# Side-chain substitutions in a minibinder against a cyanobacterial esterase

The target was an esterase from Cyanophyceae, possibly a single domain of the protein. Its site comprised an exposed β-strand with the neighboring loops and helical surface, and the binder was an 81-residue miniprotein. All structures and changes in binding described here were computed, not measured.

Target sequence: MTTDWFHYHVRVQPHHTDYAGVVWHGAYVAWMEAARVDCLRSHGTDFADWVAAGVDLPVVDLWLRYRQSLSLGAPVLVKTRLAPRQGVRLVWHYEICHGQTGDTCVLAQVTLVPVAMDNRRILRRLPPSLESVITEISAAAGHRKSGVCHPP

Starting binder: SPVVSYDLVAPLPEGGFLLRLIARYPDGRILRRNIEVHSRVLPDGDVEIRITLEVAADSPKLTLFRVTSAGVLEIELSRRN

Predicted starting complex, target first:
């Protein structure tokens, strides 16, 4: 059985666009964050649970490949999945598509590293409840890769 | 929240820019970081961008960049809530 990517829907608003009415990269980054937060929530953890556990998730690497622009008013589908664990890193893959045509507009990868909030040291282990959620999400998504380029 | 400024230091040999970010916190701390923003046009015309940020004990979280098709870089410093 193939496990599908998590889907996050958004519509392009004026504040997502530059002076030419085209979506700017910061909007994509914000949508990607919203998608992974919603994915975590759908598996039983909110970002507040991470904060309560004293864990922060800074982004340490961002890779994007822009293929097509998106314009004001377009429906947008952000697909995301969490890659199998590679040490301490949490690597999220993204496909950002036009919600009506299905065209892939942006491919991306976001790497986060969990740190302790009090001293910002890298956490080699997450609290058990958060570790369980991460394992569940990566197992659910790990059966198939689709449309995501490996960064160089 | 910190007051942030940046300098465009140099172009990168493979494309993109080296930035020096300076964040001045209300408590008097100053953070200085070099940030590499790599960009290139791929053979099929797609644009590839890569930004690597170092984790540091007191770094502000830099979660939002603006790069136009003309290569103009705008940086917003944001905090995760």
């Amino acid at each position: 059985m193939t496990t599908d990517w998590f889907h996050y829907h958004v519509r392009v608003q004026p504040h997502h666009t530059d002076y030419a009415g085209v979506v700017w990269h910061g909007a994509y980054v914000a949508w990607m964050e919203a998608a992974r937060v919603d994915c975590l929530r759908s598996h039983g953890t909110d970002f507040a649970d991470w904060v309560a556990a004293g864990v922060d998730l800074p982004v340490v690497d961002l890779w994007l490949r822009y293929r097509q622009s998106l314009s004001l008013g377009a429906p947008v589908l952000v697909k995301t999945r969490l890659a199998p664990r590679q040490g301490v890193r949490l690597v999220w893959h993204y496909e950002i598509c036009h919600g009506q045509t299905g065209d892939t507009c942006v491919l991306a990868q976001v790497t986060l590293v969990p740190v302790a909030m009090d001293n910002r040291r890298i956490l080699r282990r997450l609290p058990p409840s958060l570790e369980s959620v991460i394992t569940e999400i990566s197992a659910a998504a790990g059966h198939r890769k689709s449309g995501v380029c490996h960064p160089p | 929240s910190p007051v942030v400024s940046y300098d465009l230091v140099a172009p990168l040999p493979e494309g993109g820019f080296l930035l020096r970010l300076i964040a001045r916190y209300p408590d008097g701390r100053i953070l200085r970081r070099n940030i590499e923003v790599h960009s290139r046009v791929l053979p099929d015309g797609d644009v590839e961008i890569r930004i690597t940020l170092e984790v540091a004990a007191d770094s502000p979280k830099l979660t939002l960049f603006r790069v136009t098709s003309a290569g103009v870089l705008e940086i917003e410093l944001s905090r995760r809530n």

Residues belong to the binder unless assigned to the target. Initially, binder strand 4 extended the target's sheet, with V47, I49, I51 and L53 forming backbone hydrogen bonds to target Y66, L64, L62 and V60, respectively. D44, D46 and R50 added salt bridges. Each trial was made from, and compared with, the template, meaning the best design up to that point.

## The paired strand and its surroundings

In trial 1, V47→I was predicted to be neutral, and the template was retained. Isoleucine, also β-branched and suited to a strand, preserved the backbone pairing and side-chain contact with target Y66. The binder shifted, and L53 lost its packing against target V60.

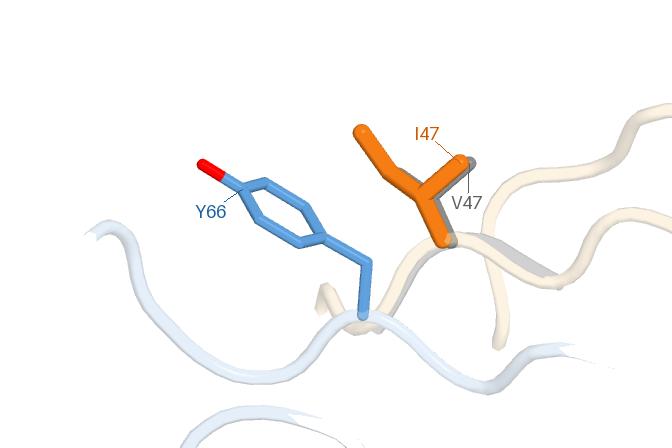
V47→I beside target Y66, with the old side chain in gray, the new one in orange and the target in blue. The close-ups each come from a single predicted structure, whose polar contacts are dashed; some don't hold up in repeat predictions, and the text doesn't count them.

Trial 2 combined L42→N, L53→F, R66→I and E76→P and was predicted to weaken binding. No reliable binding arrangement emerged. L42 had rested against target R65 and L53 against target V60, whereas R66 and E76 had made little or no contact. Disturbing either leucine could have mattered, but the substitutions were not separated.

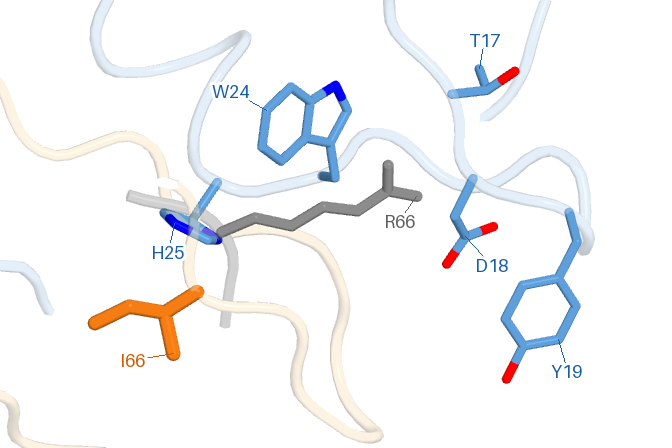
R66→I near target Y19, W24 and H25, with the variant superimposed on the template.

A56→P and R66→L, in trial 3, were disfavored by the calculation. Again the binder could not be placed with confidence. A56 had only grazed target R120 and R66 had no stable partner, so the contacts did not explain the result.

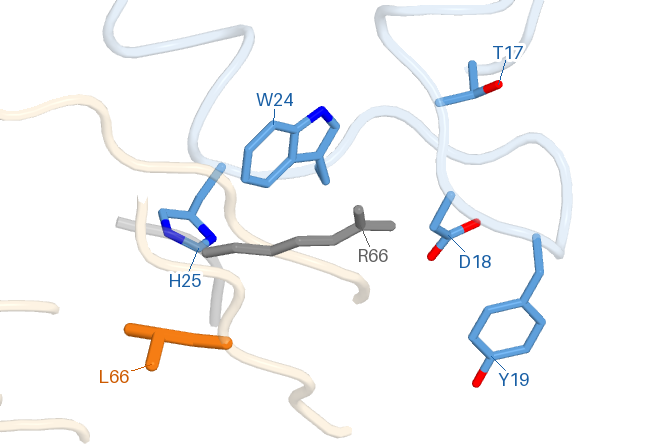
R66→L near target Y19, W24 and H25, with the variant superimposed on the template.

Trial 4 introduced E48→Q and I51→L, and predicted affinity was much lower. The complex became uncertain. E48 had hydrogen-bonded to and lain against target W63, while I51 had paired with target L62. Removing the charge or the β-branching may have unsettled the middle of the strand.

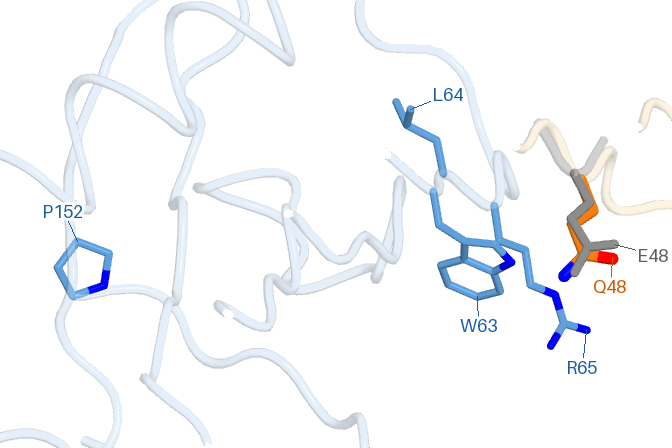
E48→Q near target W63, L64, R65 and P152.

In trial 5, F17→L, L21→Q, V47→I and L53→A were predicted to strengthen binding greatly, and this variant became the template. Positions 17 and 21, in strand 2, had no lasting target contact before or after. I47 and A53 kept their backbone hydrogen bonds but lost side-chain packing with target Y66 and V60, and V55 also left target V60. As the binder shifted, R50 settled against target D61 and S59 against target P58, although D58 approached the like-charged target D56. V47→I alone had been neutral, so the gain presumably required at least one of the other substitutions.

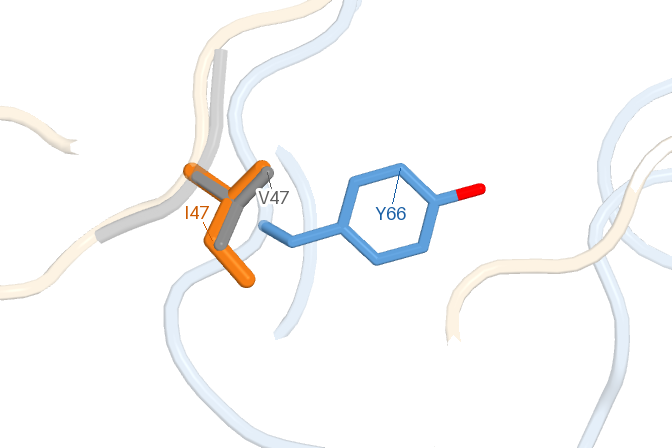
V47→I beside target Y66.

## The loops flanking strand 5

Trial 6, A56→S with S59→F, was predicted to be deleterious. In the template, the A56 backbone hydrogen-bonded to target R120, and S59 hydrogen-bonded to target D56 and R120 while touching target P58. Neither new residue held a contact. The binder moved, and A57 also lost its bond to target R120, although V55 gained hydrophobic contacts. Phenylalanine may have been too bulky for this polar spot.

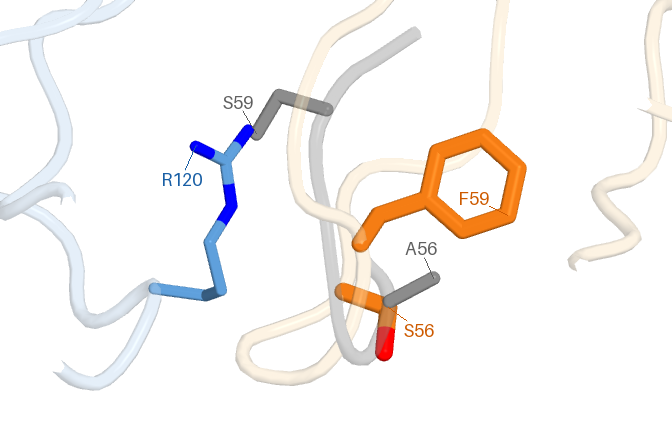
S59→F and A56→S near target R120, with the template superimposed on the variant.

A70→E left predicted affinity essentially unchanged in trial 7 and was not adopted. Neither side chain engaged the target, consistent with the added charge lying outside the interface.

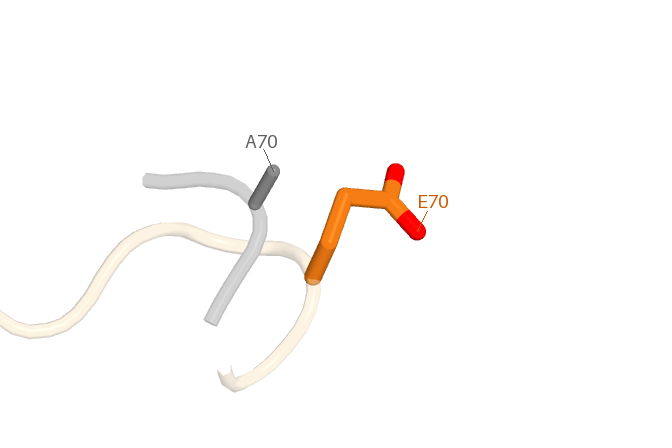
A70→E, with no target residue close enough to be drawn.

In trial 8, L62→H was predicted to weaken binding. Leucine had lain against target V59, with its backbone hydrogen-bonded to target H25. Histidine lost both interactions and touched target V29 instead, while T63 lost its contact with that valine. A polar ring was probably a poorer match for this hydrophobic surface than leucine.

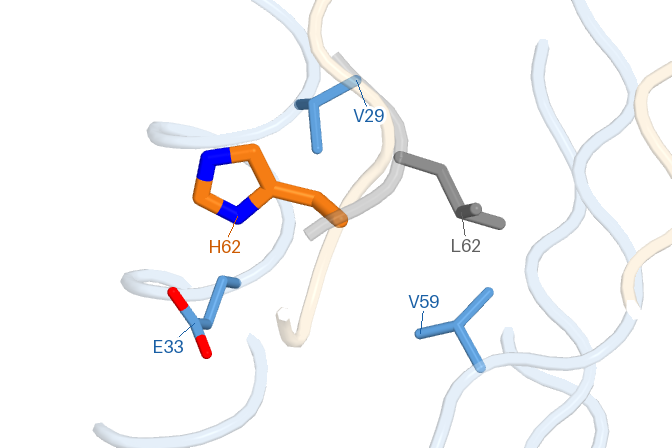
L62→H near target V29, E33 and V59.

## Strand 4 and the adjoining loops

Trial 9 combined I49→E, I51→L, L62→V and F65→Q and was strongly disfavored by the calculation. No dependable complex was obtained. The original side chains had contacted target Y66, L62, V59 and H25, respectively. Replacing hydrophobic groups with charged or polar ones at 49 and 65 was a plausible cause, though not an isolated one.

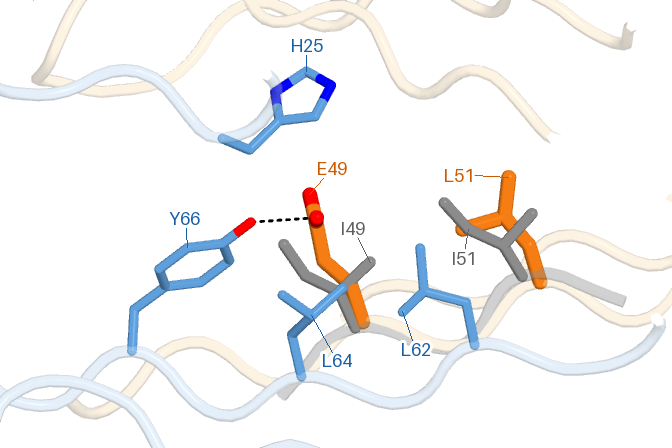
I49→E and I51→L near target H25, L62, L64 and Y66.

With I47→V and F65→Y in trial 10, predicted affinity was lower. Valine regained contact with target Y66, but position 65 exchanged its packing against target H25 for a backbone hydrogen bond. The binder shifted, and A56 and S59 lost their bonds to target R120. The added hydroxyl may have altered how the loop sat.

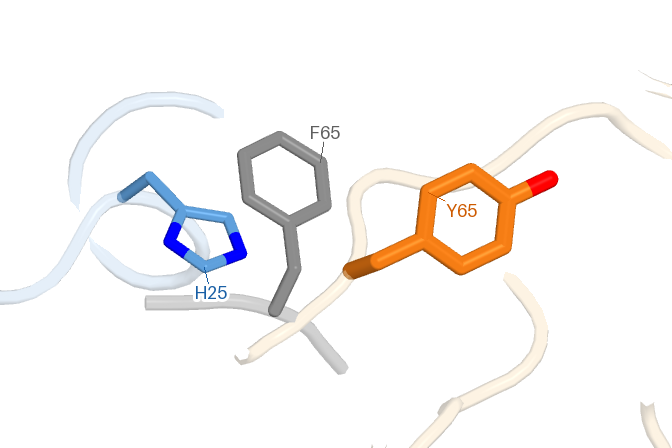
F65→Y beside target H25.

Trial 11 made D44→E, I47→V, D58→A and L62→R, which together were predicted to be deleterious. E44 kept the salt bridge with target R65, V47 kept its backbone pairing, and A58 removed the like-charge approach to target D56. R62, however, lost both of leucine's interactions, and T63 left target V29. These losses resembled trial 8 and may have outweighed any relief from repulsion.

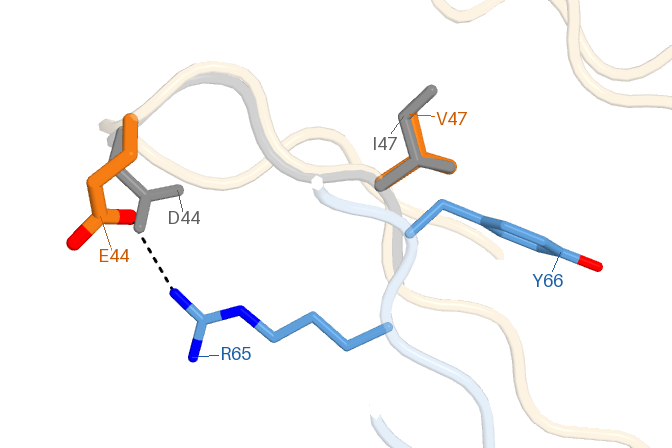
I47→V and D44→E near target R65 and Y66.

In trial 12, I47→M, A53→G, K61→L and R66→M were predicted to weaken binding severely. Strand pairing persisted, and M47 touched target Y66. Lost were the K61 salt bridge with target E33, the R66 contact with target W24 and, as the binder shifted, the T52 hydrogen bond to target D61. Glycine may also have loosened the strand's end, but no single cause could be assigned.

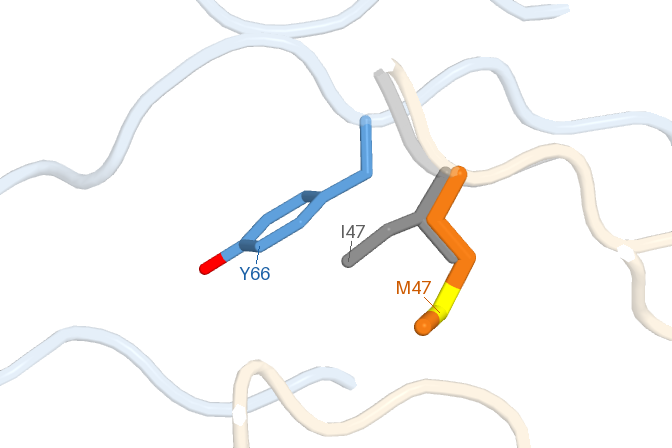
I47→M beside target Y66.

I51→F, in trial 13, was disfavored by the calculation. Phenylalanine kept the interactions with target L62 and reached target L64, and V55 gained target V113 and I122. However, S59 lost its bond to target R120 and T63 left target V29. The larger ring may have gained local contact at the expense of the loop's fit.

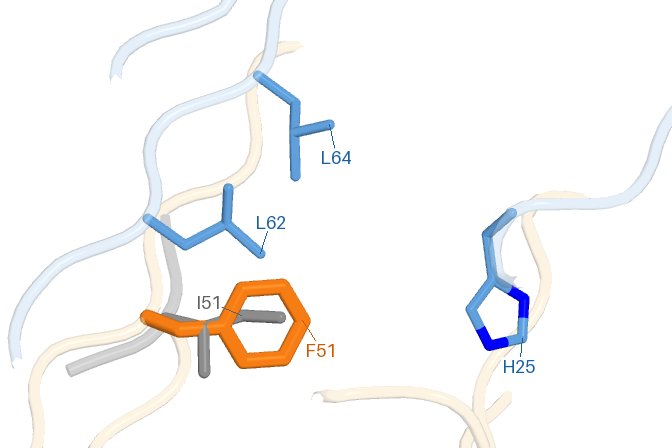
I51→F near target H25, L62 and L64.

## The long loop and the neighboring sheet

In trial 14, K61→P was predicted to be beneficial and was carried into the template. Proline made no stable target contact, so the salt bridge with target E33 proved dispensable. The A56 and A57 backbone bonds to target R120 also disappeared, and R29 approached that like-charged residue. In return, V55 met target V60 and I122, and D58 no longer crowded target D56. Proline may have restricted the loop to a more suitable shape.

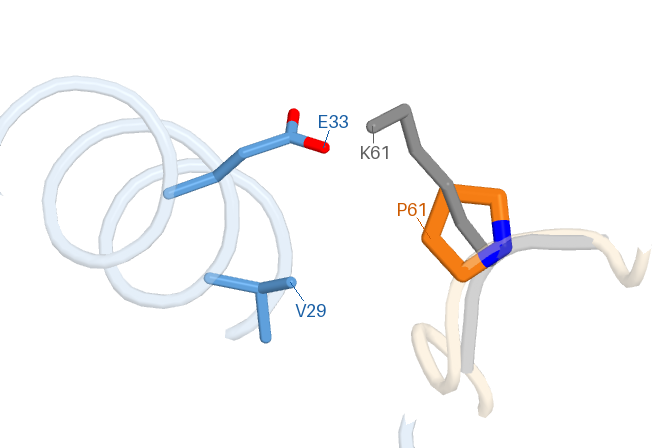
K61→P near target V29 and E33.

Trial 15 paired S59→A with L64→G; predicted affinity was higher, and both entered the template. Position 59 went from brushing target P58 to brushing target D56, and position 64 lacked a steady contact throughout. Elsewhere, E48 reached target P152, I49 reached target L64 and the V67 backbone gained a hydrogen bond to target H25, while D46 lost its salt bridge with target R67. The benefit appeared indirect, perhaps because the smaller residues let the loop settle.

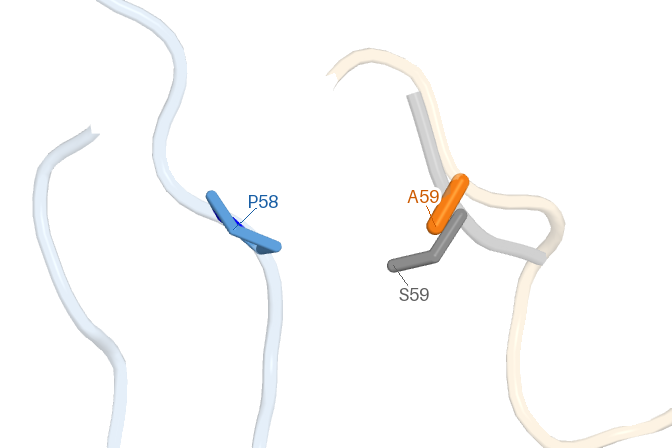
S59→A beside target P58.

Trial 16 introduced R29→D, R33→A, I49→L and L62→F and was predicted to be strongly deleterious. D29 turned the repulsion with target R120 into a salt bridge, and A33 gave up only a marginal contact. However, L49 lost its packing with target Y66, and F62 traded target H25 and V59 for target P58. The binder shifted, drawing V55 away from target V113 and I122. The new charge pair apparently did not compensate for the disturbed hydrophobic fit.

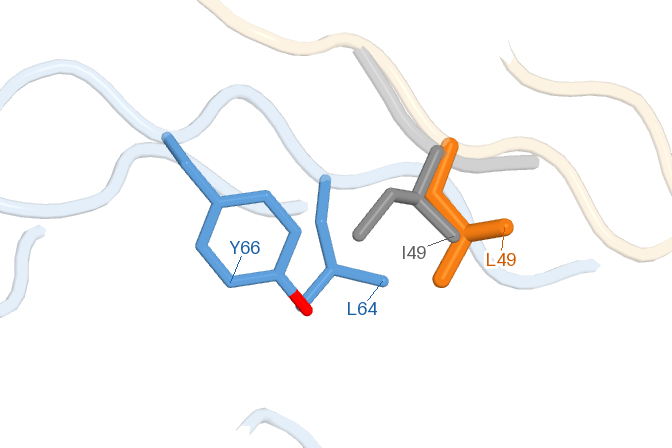
I49→L near target L64 and Y66.

## The assembled interface

The best design came from trial 15 and carried F17→L, L21→Q, V47→I, L53→A, S59→A, K61→P and L64→G. Its interface was modelled with confidence, and its predicted affinity was much higher than that of the starting binder.

Final binder: SPVVSYDLVAPLPEGGLLLRQIARYPDGRILRRNIEVHSRVLPDGDIEIRITAEVAADAPPLTGFRVTSAGVLEIELSRRN

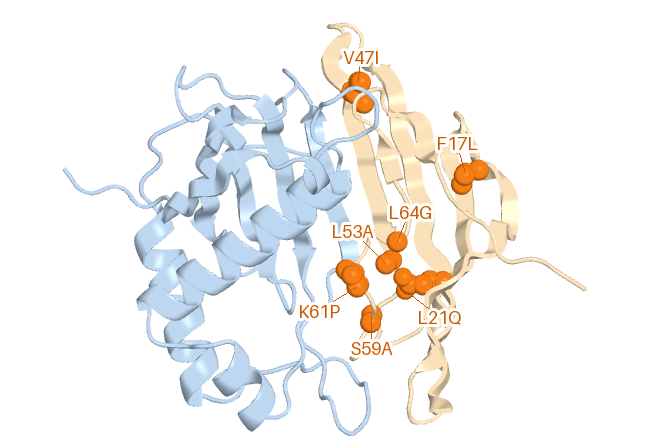
The final complex, with the target in pale blue, the binder in pale orange and side chains that differ from the start as orange spheres.

The predictions favored a strand paired through positions 47, 49, 51 and 53 with target Y66, L64, L62 and V60. Valine or isoleucine suited 47, isoleucine suited 49 and 51, and alanine sufficed at 53. Polar side chains complemented the pairing: D44 and D46 at target R65, E48 at target W63, and R50 and T52 at target D61.

Beyond the strand, the favored design placed hydrophobic V55 against target V60, V113 and I122, L62 against target V59, and F65 against target H25. T63 met target V29, R66 met target W24, and V67 and S69 hydrogen-bonded to target H25 and D18, respectively. Proline at 61 was favored, as were small residues at 59 and 64 together.

The calculations argued against phenylalanine at 51 and histidine at 62. Every other variant that replaced I49, I51, L62 or F65 was also disfavored, though always with accompanying substitutions. Preserving the fit of strand and loop appeared to matter more than adding peripheral salt bridges.